The target is a polymerase nucleotidyl transferase domain-containing protein from Thermodesulfobacteriota.

Target sequence: MLKRYITELKDILIKLNPYKAILFGSSVSGDFTDESDLDLIVILEKNDMPRNFDERTHNYSWVKEFLKPLNNKVPMDIIVYTKPEWSNFMKADNSFTREVLEKGVVLI

Starting binder sequence: MRIMIINFDIASGYLAQELSEPEPSEKAALKAIAYLKDTMGKLIKKRPGNKAFLEAYGLVNETEAAVKAKDFKRALELTEKVLEVMEPEVN

In silico complex, binder last:
Amino acid sequence: MLKRYITELKDILIKLNPYKAILFGSSVSGDFTDESDLDLIVILEKNDMPRNFDERTHNYSWVKEFLKPLNNKVPMDIIVYTKPEWSNFMKADNSFTREVLEKGVVLI
Amino acid sequence: MRIMIINFDIASGYLAQELSEPEPSEKAALKAIAYLKDTMGKLIKKRPGNKAFLEAYGLVNETEAAVKAKDFKRALELTEKVLEVMEPEVN
């Protein structure tokens, strides 16, 4: 079942064509269960910081619309970054950043 | 859980940014607040006894009331408290 979800996710990502997409959490650690979420970071091919909440929400909604068929089958936690947002994330030194960078699996 | 906490924190930052404008938009603020309430509701369901989540939820409700009363200075103060309360959860 997890393999089928990841295959479907990769097919969606080809169409979305982001700069990068990273899967992390239980789906990559081997602890995935029927109650687990897919944890996904999507970095868009955009070079600007969102100027306000509406702009950030637009980016999130764009990605979520592509993922909706899969998200109807399995709960997903999604964060959407532009390239500068991702750059700022990589510079942070906290437990979340370390988990993503050390254990995350780049899907595209 | 971590992504929801991070997204909550980012939205709280954008709310504070909006409320800091010379002429804040009530509509934009309430839109961000709706997201904060929805997200914290889900977080509380996952960890019902988390004191930071419960406190932040109360503060977001007070922020909503302040925005509806057009008291944007108080709304900003309350939003800054939300950011402070959630800081340990974000790391």

All structures and binding outcomes here are computed, and none has been checked by experiment.

What does the first trial, Y14F/Y35W, do to the binder?

Result: The modelled interaction gets much weaker. In binder helix 1, Phe14 lacks the hydroxyl of Tyr14 and loses both the hydrogen bond to the target's Pro50 backbone and the packing against Asn52. In helix 2, Trp35 keeps target Phe53 and reaches Tyr60, while binder Asn7 slips off target Ile79. Either substitution could be responsible.

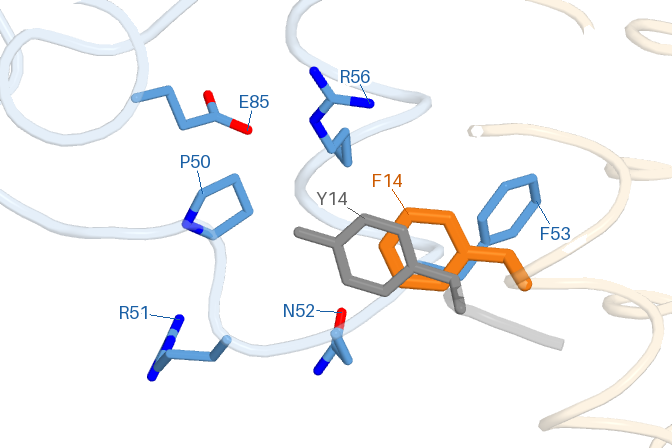
Y14F near target Pro50, Phe53 and Arg56, with the old side chain gray, the new one orange and target residues blue. In every panel, a dashed line is a polar contact in that particular model; the description keeps to bonds found in a majority of the models.

How does the starting binder respond to I10Y/Y35I?

Result: The pair is predicted to be very damaging, leaving no reliable bound arrangement. In the parent sequence, Ile10 rests against target Arg56 and Tyr35 against target Phe53. A ring may crowd the first site, or losing one may loosen the second.

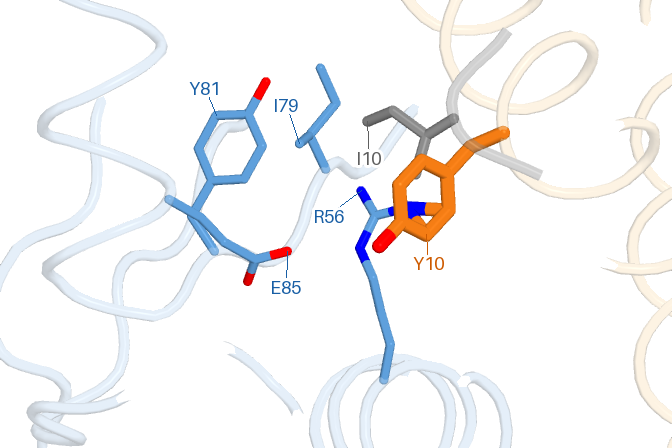
I10Y near target Arg56, Ile79 and Tyr81.

What happens with I6L, in binder helix 1?

Result: The modelled interaction gets stronger, and Leu6 is carried forward. Both residues touch target Ile79 and Phe96, so the contacts do not explain the gain. Leucine may fit this hydrophobic patch better, and it generally favors helices more than isoleucine does.

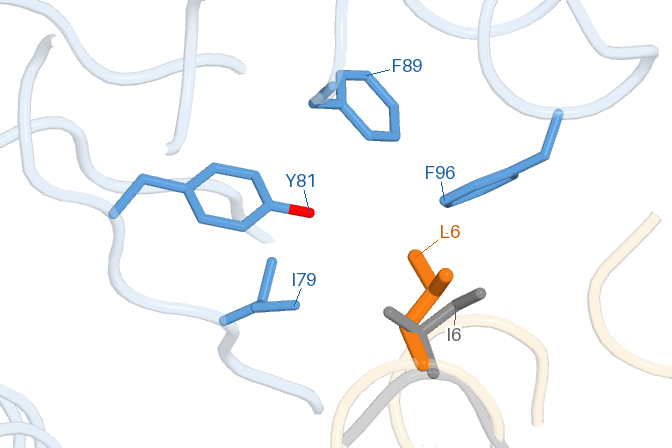
I6L near target Ile79, Phe89 and Phe96.

With Leu6 in place, what does N7R/Y14D/Y35F do?

Result: The combination is predicted to be advantageous, and all three substitutions join the parent sequence. Arg7 gives up the hydrogen bonds of Asn7 to target Arg56 and the Ile78 backbone, but bonds to Tyr60 and packs against Tyr60 and Ile79. Asp14 trades contacts with target Pro50 and Asn52 for a salt bridge to Arg56. Phe35 stays on target Phe53. The charge pairing plausibly helps, though no single substitution can take the credit.

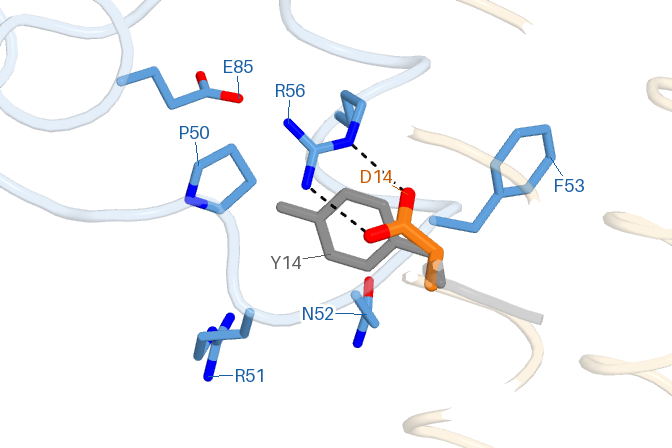
Y14D near target Asn52, Phe53 and Arg56.

What follows from L6H/R7Q/D14Y, all in binder helix 1?

Result: The modelled interaction gets far weaker. His6 hydrogen-bonds to target Tyr81 but loses a contact Leu6 makes with Phe89. Gln7 bonds to target Arg56 and the Ile78 backbone instead of Tyr60, and Tyr14 cannot form the salt bridge. The new hydrogen bonds apparently fail to repay these losses.

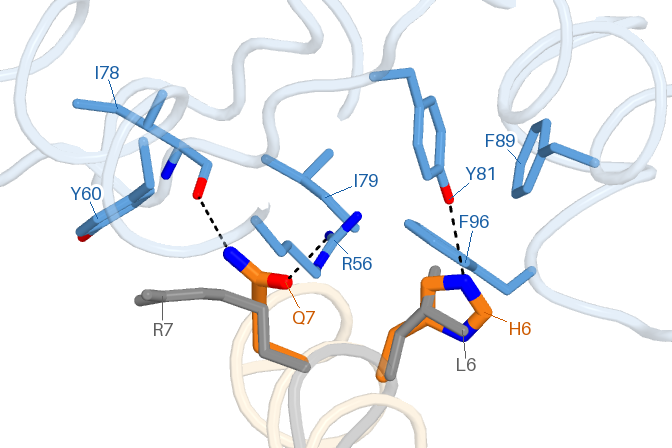
L6H and R7Q near target Tyr60, Ile79, Tyr81 and Phe96.

How does the binder fare with I10W alone?

Result: This substitution is predicted to be severely damaging. Ile10 lies against target Arg56, and with tryptophan there no credible complex emerges. Together with the earlier tyrosine variant, this suggests little room for a large ring.

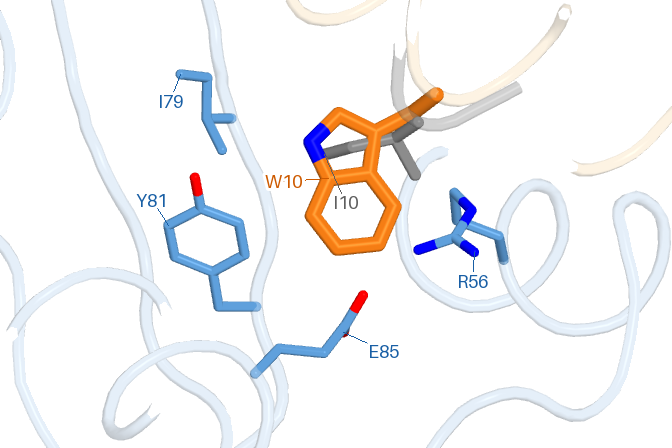
I10W near target Arg56, Ile79 and Tyr81.

What is the effect of I3N/D14Q?

Result: The modelled interaction gets much weaker, and the binder's placement becomes uncertain. Ile3, early in helix 1, nestles among target Phe24, Asp39, Asp77, Ile78 and Ile79. Asparagine offers less hydrophobic surface there, while neutral Gln14 removes the charge that pairs with target Arg56. Both losses may matter.

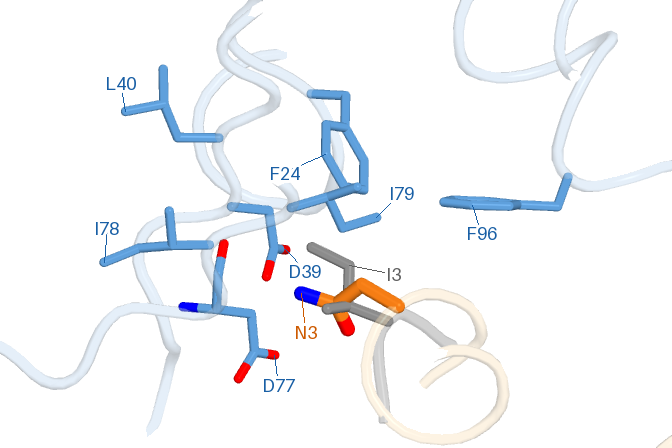
I3N near target Phe24, Asp77 and Ile79.

How does D14E/F35Y compare with the parent sequence?

Result: Although chemically conservative, the pair is predicted to be highly damaging, with no dependable docking. Glu14 keeps the charge but is longer, which might misalign it with target Arg56. Tyr35 restores a residue that sat against target Phe53 in the starting binder. That points tentatively to position 14.

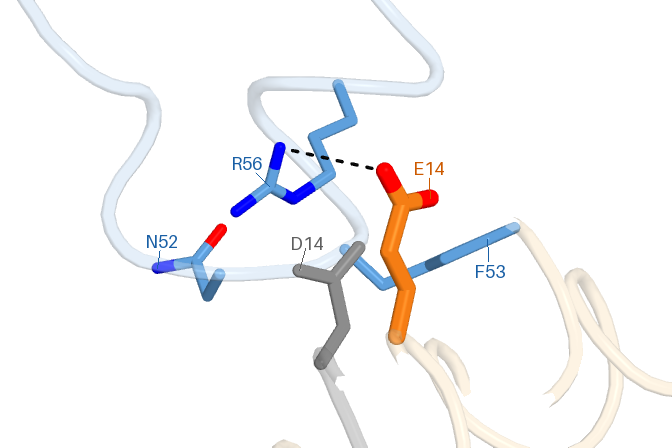
D14E near target Asn52, Phe53 and Arg56.

What does R2L/R7E/K31R bring?

Result: The modelled interaction weakens sharply, and no trustworthy complex remains. Leu2 cannot reproduce the salt bridge from Arg2 to target Glu99, and Glu7 reverses the charge beside target Tyr60. Arg31, in helix 2, keeps the positive charge that Lys31 offers target Asp54. The individual effects cannot be separated.

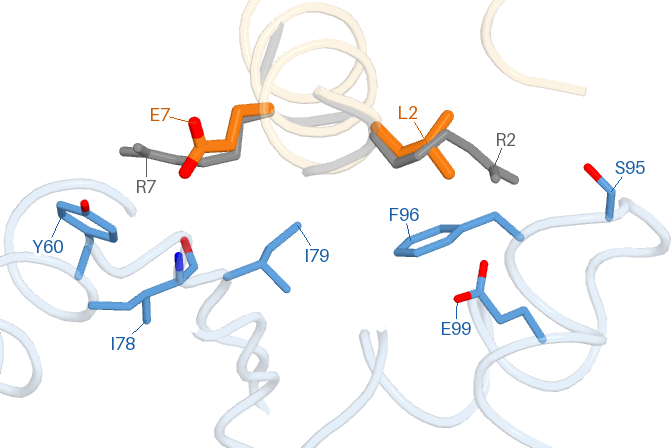
R7E and R2L, laid onto the earlier design's pose, near target Tyr60, Phe96 and Glu99.

What happens with R7Q by itself?

Result: It is predicted to be strongly damaging. Gln7 hydrogen-bonds to the target's Ile78 backbone but loses Tyr60 and Ile79, despite a new salt bridge elsewhere between binder Lys46 and target Asp37. Arginine probably suits this site because its long side chain provides both packing and a hydrogen bond.

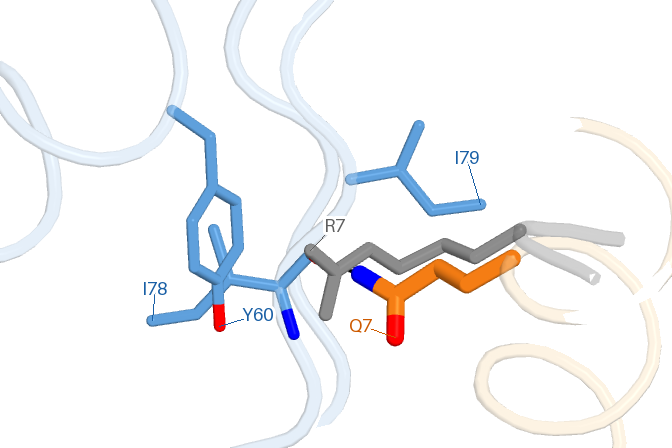
R7Q near target Tyr60, Ile78 and Ile79.

How does binder helix 1 respond to L6A/I10A/D14W?

Result: The modelled interaction gets far weaker, without a convincing binding geometry. The alanines remove side chains that covered target Ile79, Phe89, Phe96 and Arg56, and Trp14 replaces a salt-bridging residue with a bulky ring. Any of these could contribute.

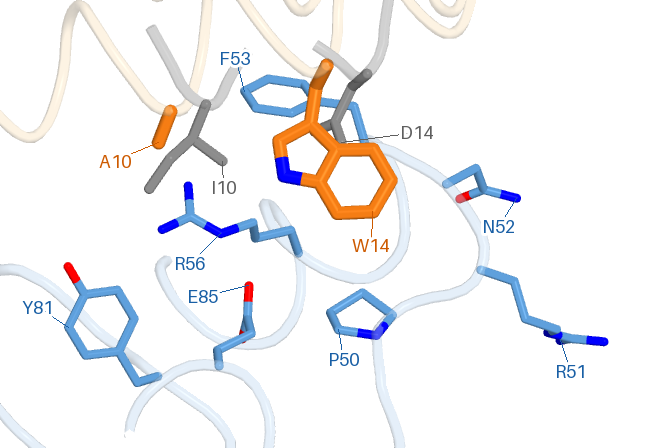
D14W and I10A near target Phe53, Arg56 and Tyr81.

What difference does I3V make?

Result: The modelled interaction gets weaker. One carbon smaller, Val3 keeps target Phe24, Asp77 and Ile79 but no longer reaches Asp39 or Ile78. Binder Leu6 and Arg7 also lose target Ile79, suggesting that Ile3 helps seat this stretch of helix.

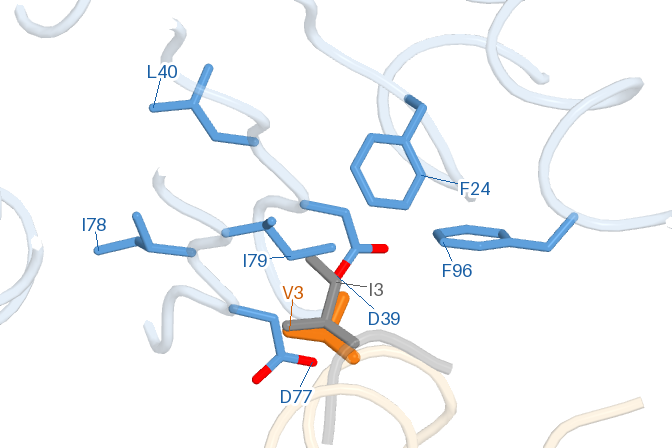
I3V near target Phe24, Asp39, Ile78 and Ile79.

What comes of D14Y/F72Y?

Result: The pair is predicted to be very damaging, and the complex cannot be placed reliably. Phe72, in binder helix 4, has no lasting target contact, so the lost salt bridge from Asp14 to target Arg56 is the likelier cause. Tyr14 did dock in earlier sequences, however, and an effect of Tyr72 on the fold remains possible.

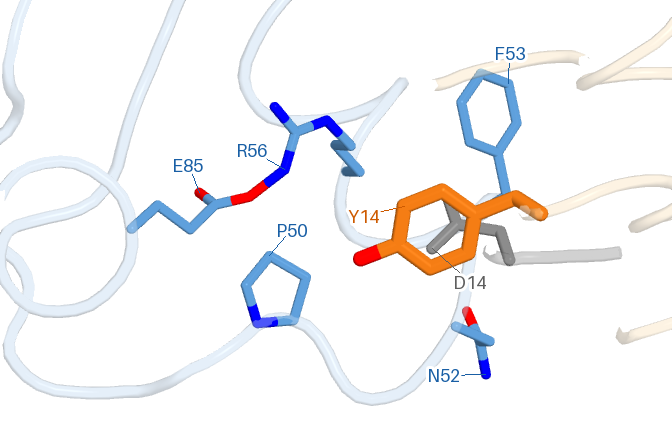
D14Y near target Pro50, Phe53 and Arg56.

What does E26A/A32I do in binder helix 2?

Result: The modelled interaction gets stronger, and both substitutions enter the parent sequence. Ile32 presents a larger hydrophobic side chain to target Phe53, and neighboring Lys31 now packs against that ring too. Position 26 has no persistent target contact before or after. Fuller coverage of Phe53 is the likely explanation, although A32I is not tried alone.

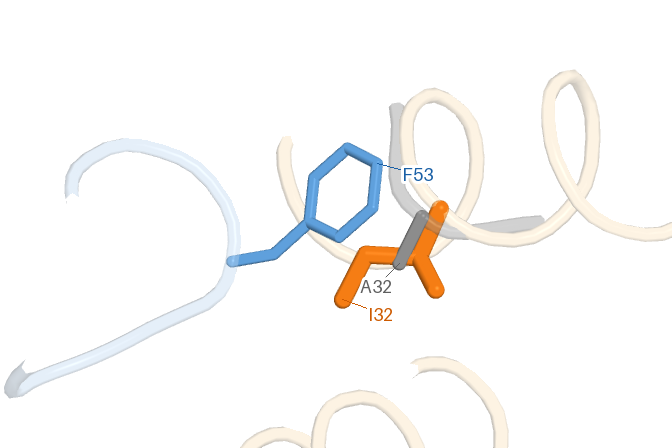
A32I beside target Phe53.

How does this parent sequence fare with R2Y/L6W/F35A?

Result: The combination is predicted to be heavily damaging. Tyr2 keeps target Phe96 but loses the Glu99 salt bridge. Trp6 adds contacts with target Phe89 and Tyr81, while Ala35 offers Phe53 only a methyl group. Binder Lys46 pairs with target Asp37, but Arg7 comes off Ile79 and Ala11 off Phe53, suggesting a subtly shifted fit.

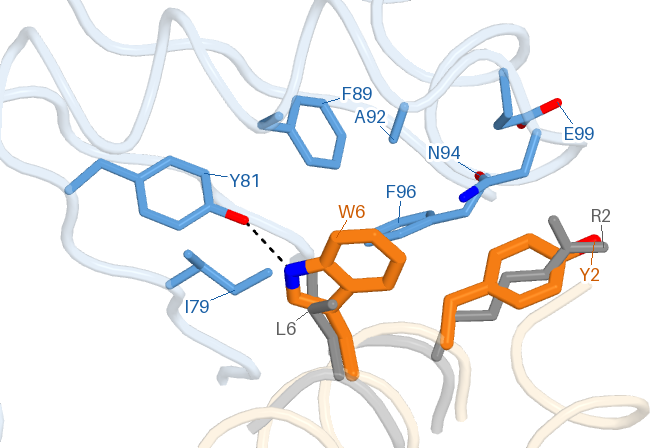
L6W and R2Y near target Tyr81, Phe89, Phe96 and Glu99.

What is the effect of N91Q, at the binder's C-terminus?

Result: It is predicted to be tolerated, with no clear gain, so Asn91 stays. Asn91 hydrogen-bonds to target Ser95, and Gln91 does so through its backbone, which may make the exact side chain less important.

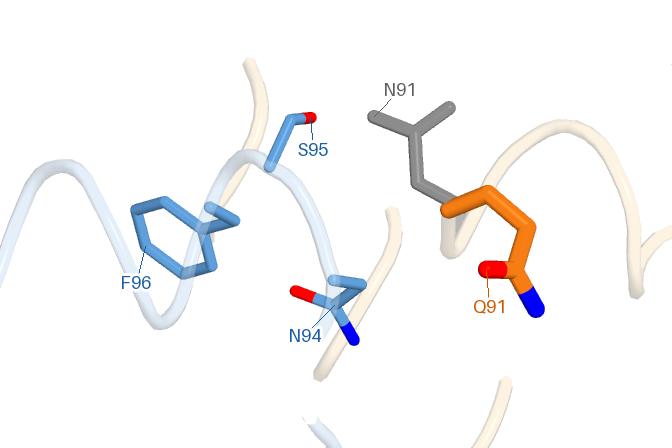
N91Q near target Asn94, Ser95 and Phe96.

What happens with M4K/L54K?

Result: The modelled interaction is about unchanged, and neither substitution is kept. Met4, in helix 1, only grazes target Asp77, whereas Lys4 forms salt bridges with Asp37 and Asp77. Binder Arg2 also gains a hydrogen bond to target Ser95, while position 54, in helix 3, makes no regular contact. Exposed salt bridges often add little because water competes for the charges.

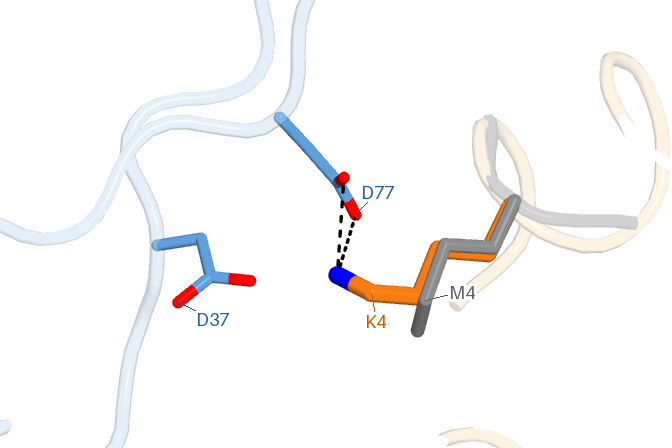
M4K near target Asp37 and Asp77.

How does the binder respond to I3V/I32L/N91K?

Result: The modelled interaction gets much weaker, with no well-defined complex. Val3 is already unfavorable alone. Reshaping the side chain against target Phe53 with Leu32, or putting Lys91 by target Ser95, may compound that loss.

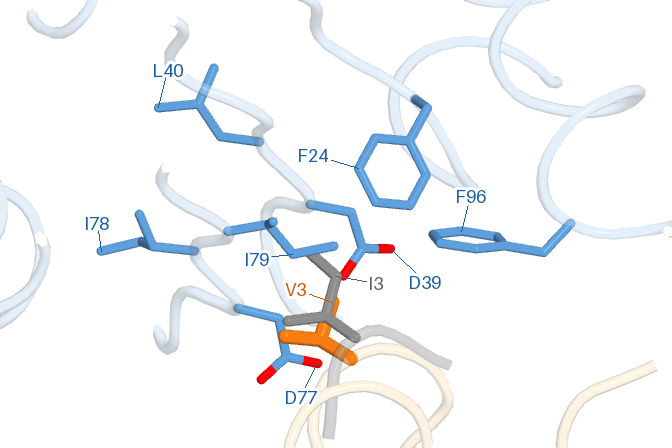
I3V near target Phe24, Asp77, Ile78 and Ile79.

The best design carries I6L/N7R/Y14D/E26A/A32I/Y35F. Its modelled interaction is far stronger than the starting binder's, and its interface is predicted with confidence.

Final binder sequence: MRIMILRFDIASGDLAQELSEPEPSAKAALKIIAFLKDTMGKLIKKRPGNKAFLEAYGLVNETEAAVKAKDFKRALELTEKVLEVMEPEVN

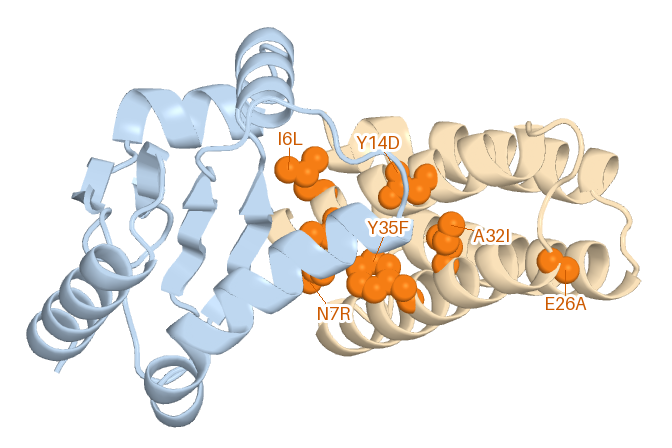
The final complex, with the target pale blue, the binder pale orange and side chains that differ from the start as orange spheres.

Against this target, the predictions favor closely fitted aliphatic side chains along binder helix 1: isoleucine at position 3 by target Phe24 and Ile79, leucine at 6 on Ile79 and Phe96, and isoleucine at 10 against Arg56. They also favor a long arginine at 7 reaching target Tyr60. The best design surrounds target Phe53 with Ala11, Ile32 and Phe35, and pairs binder Arg2, Asp14 and Lys31 with target Glu99, Arg56 and Asp54 respectively, though these roles are not tested singly.

The predictions argue against shrinking position 3, putting glutamine at 7 or placing a large ring at 10. Every combination that replaces Asp14 or Arg2 also fares poorly, while extra salt bridges to target Asp37 and Asp77 bring no evident predicted benefit.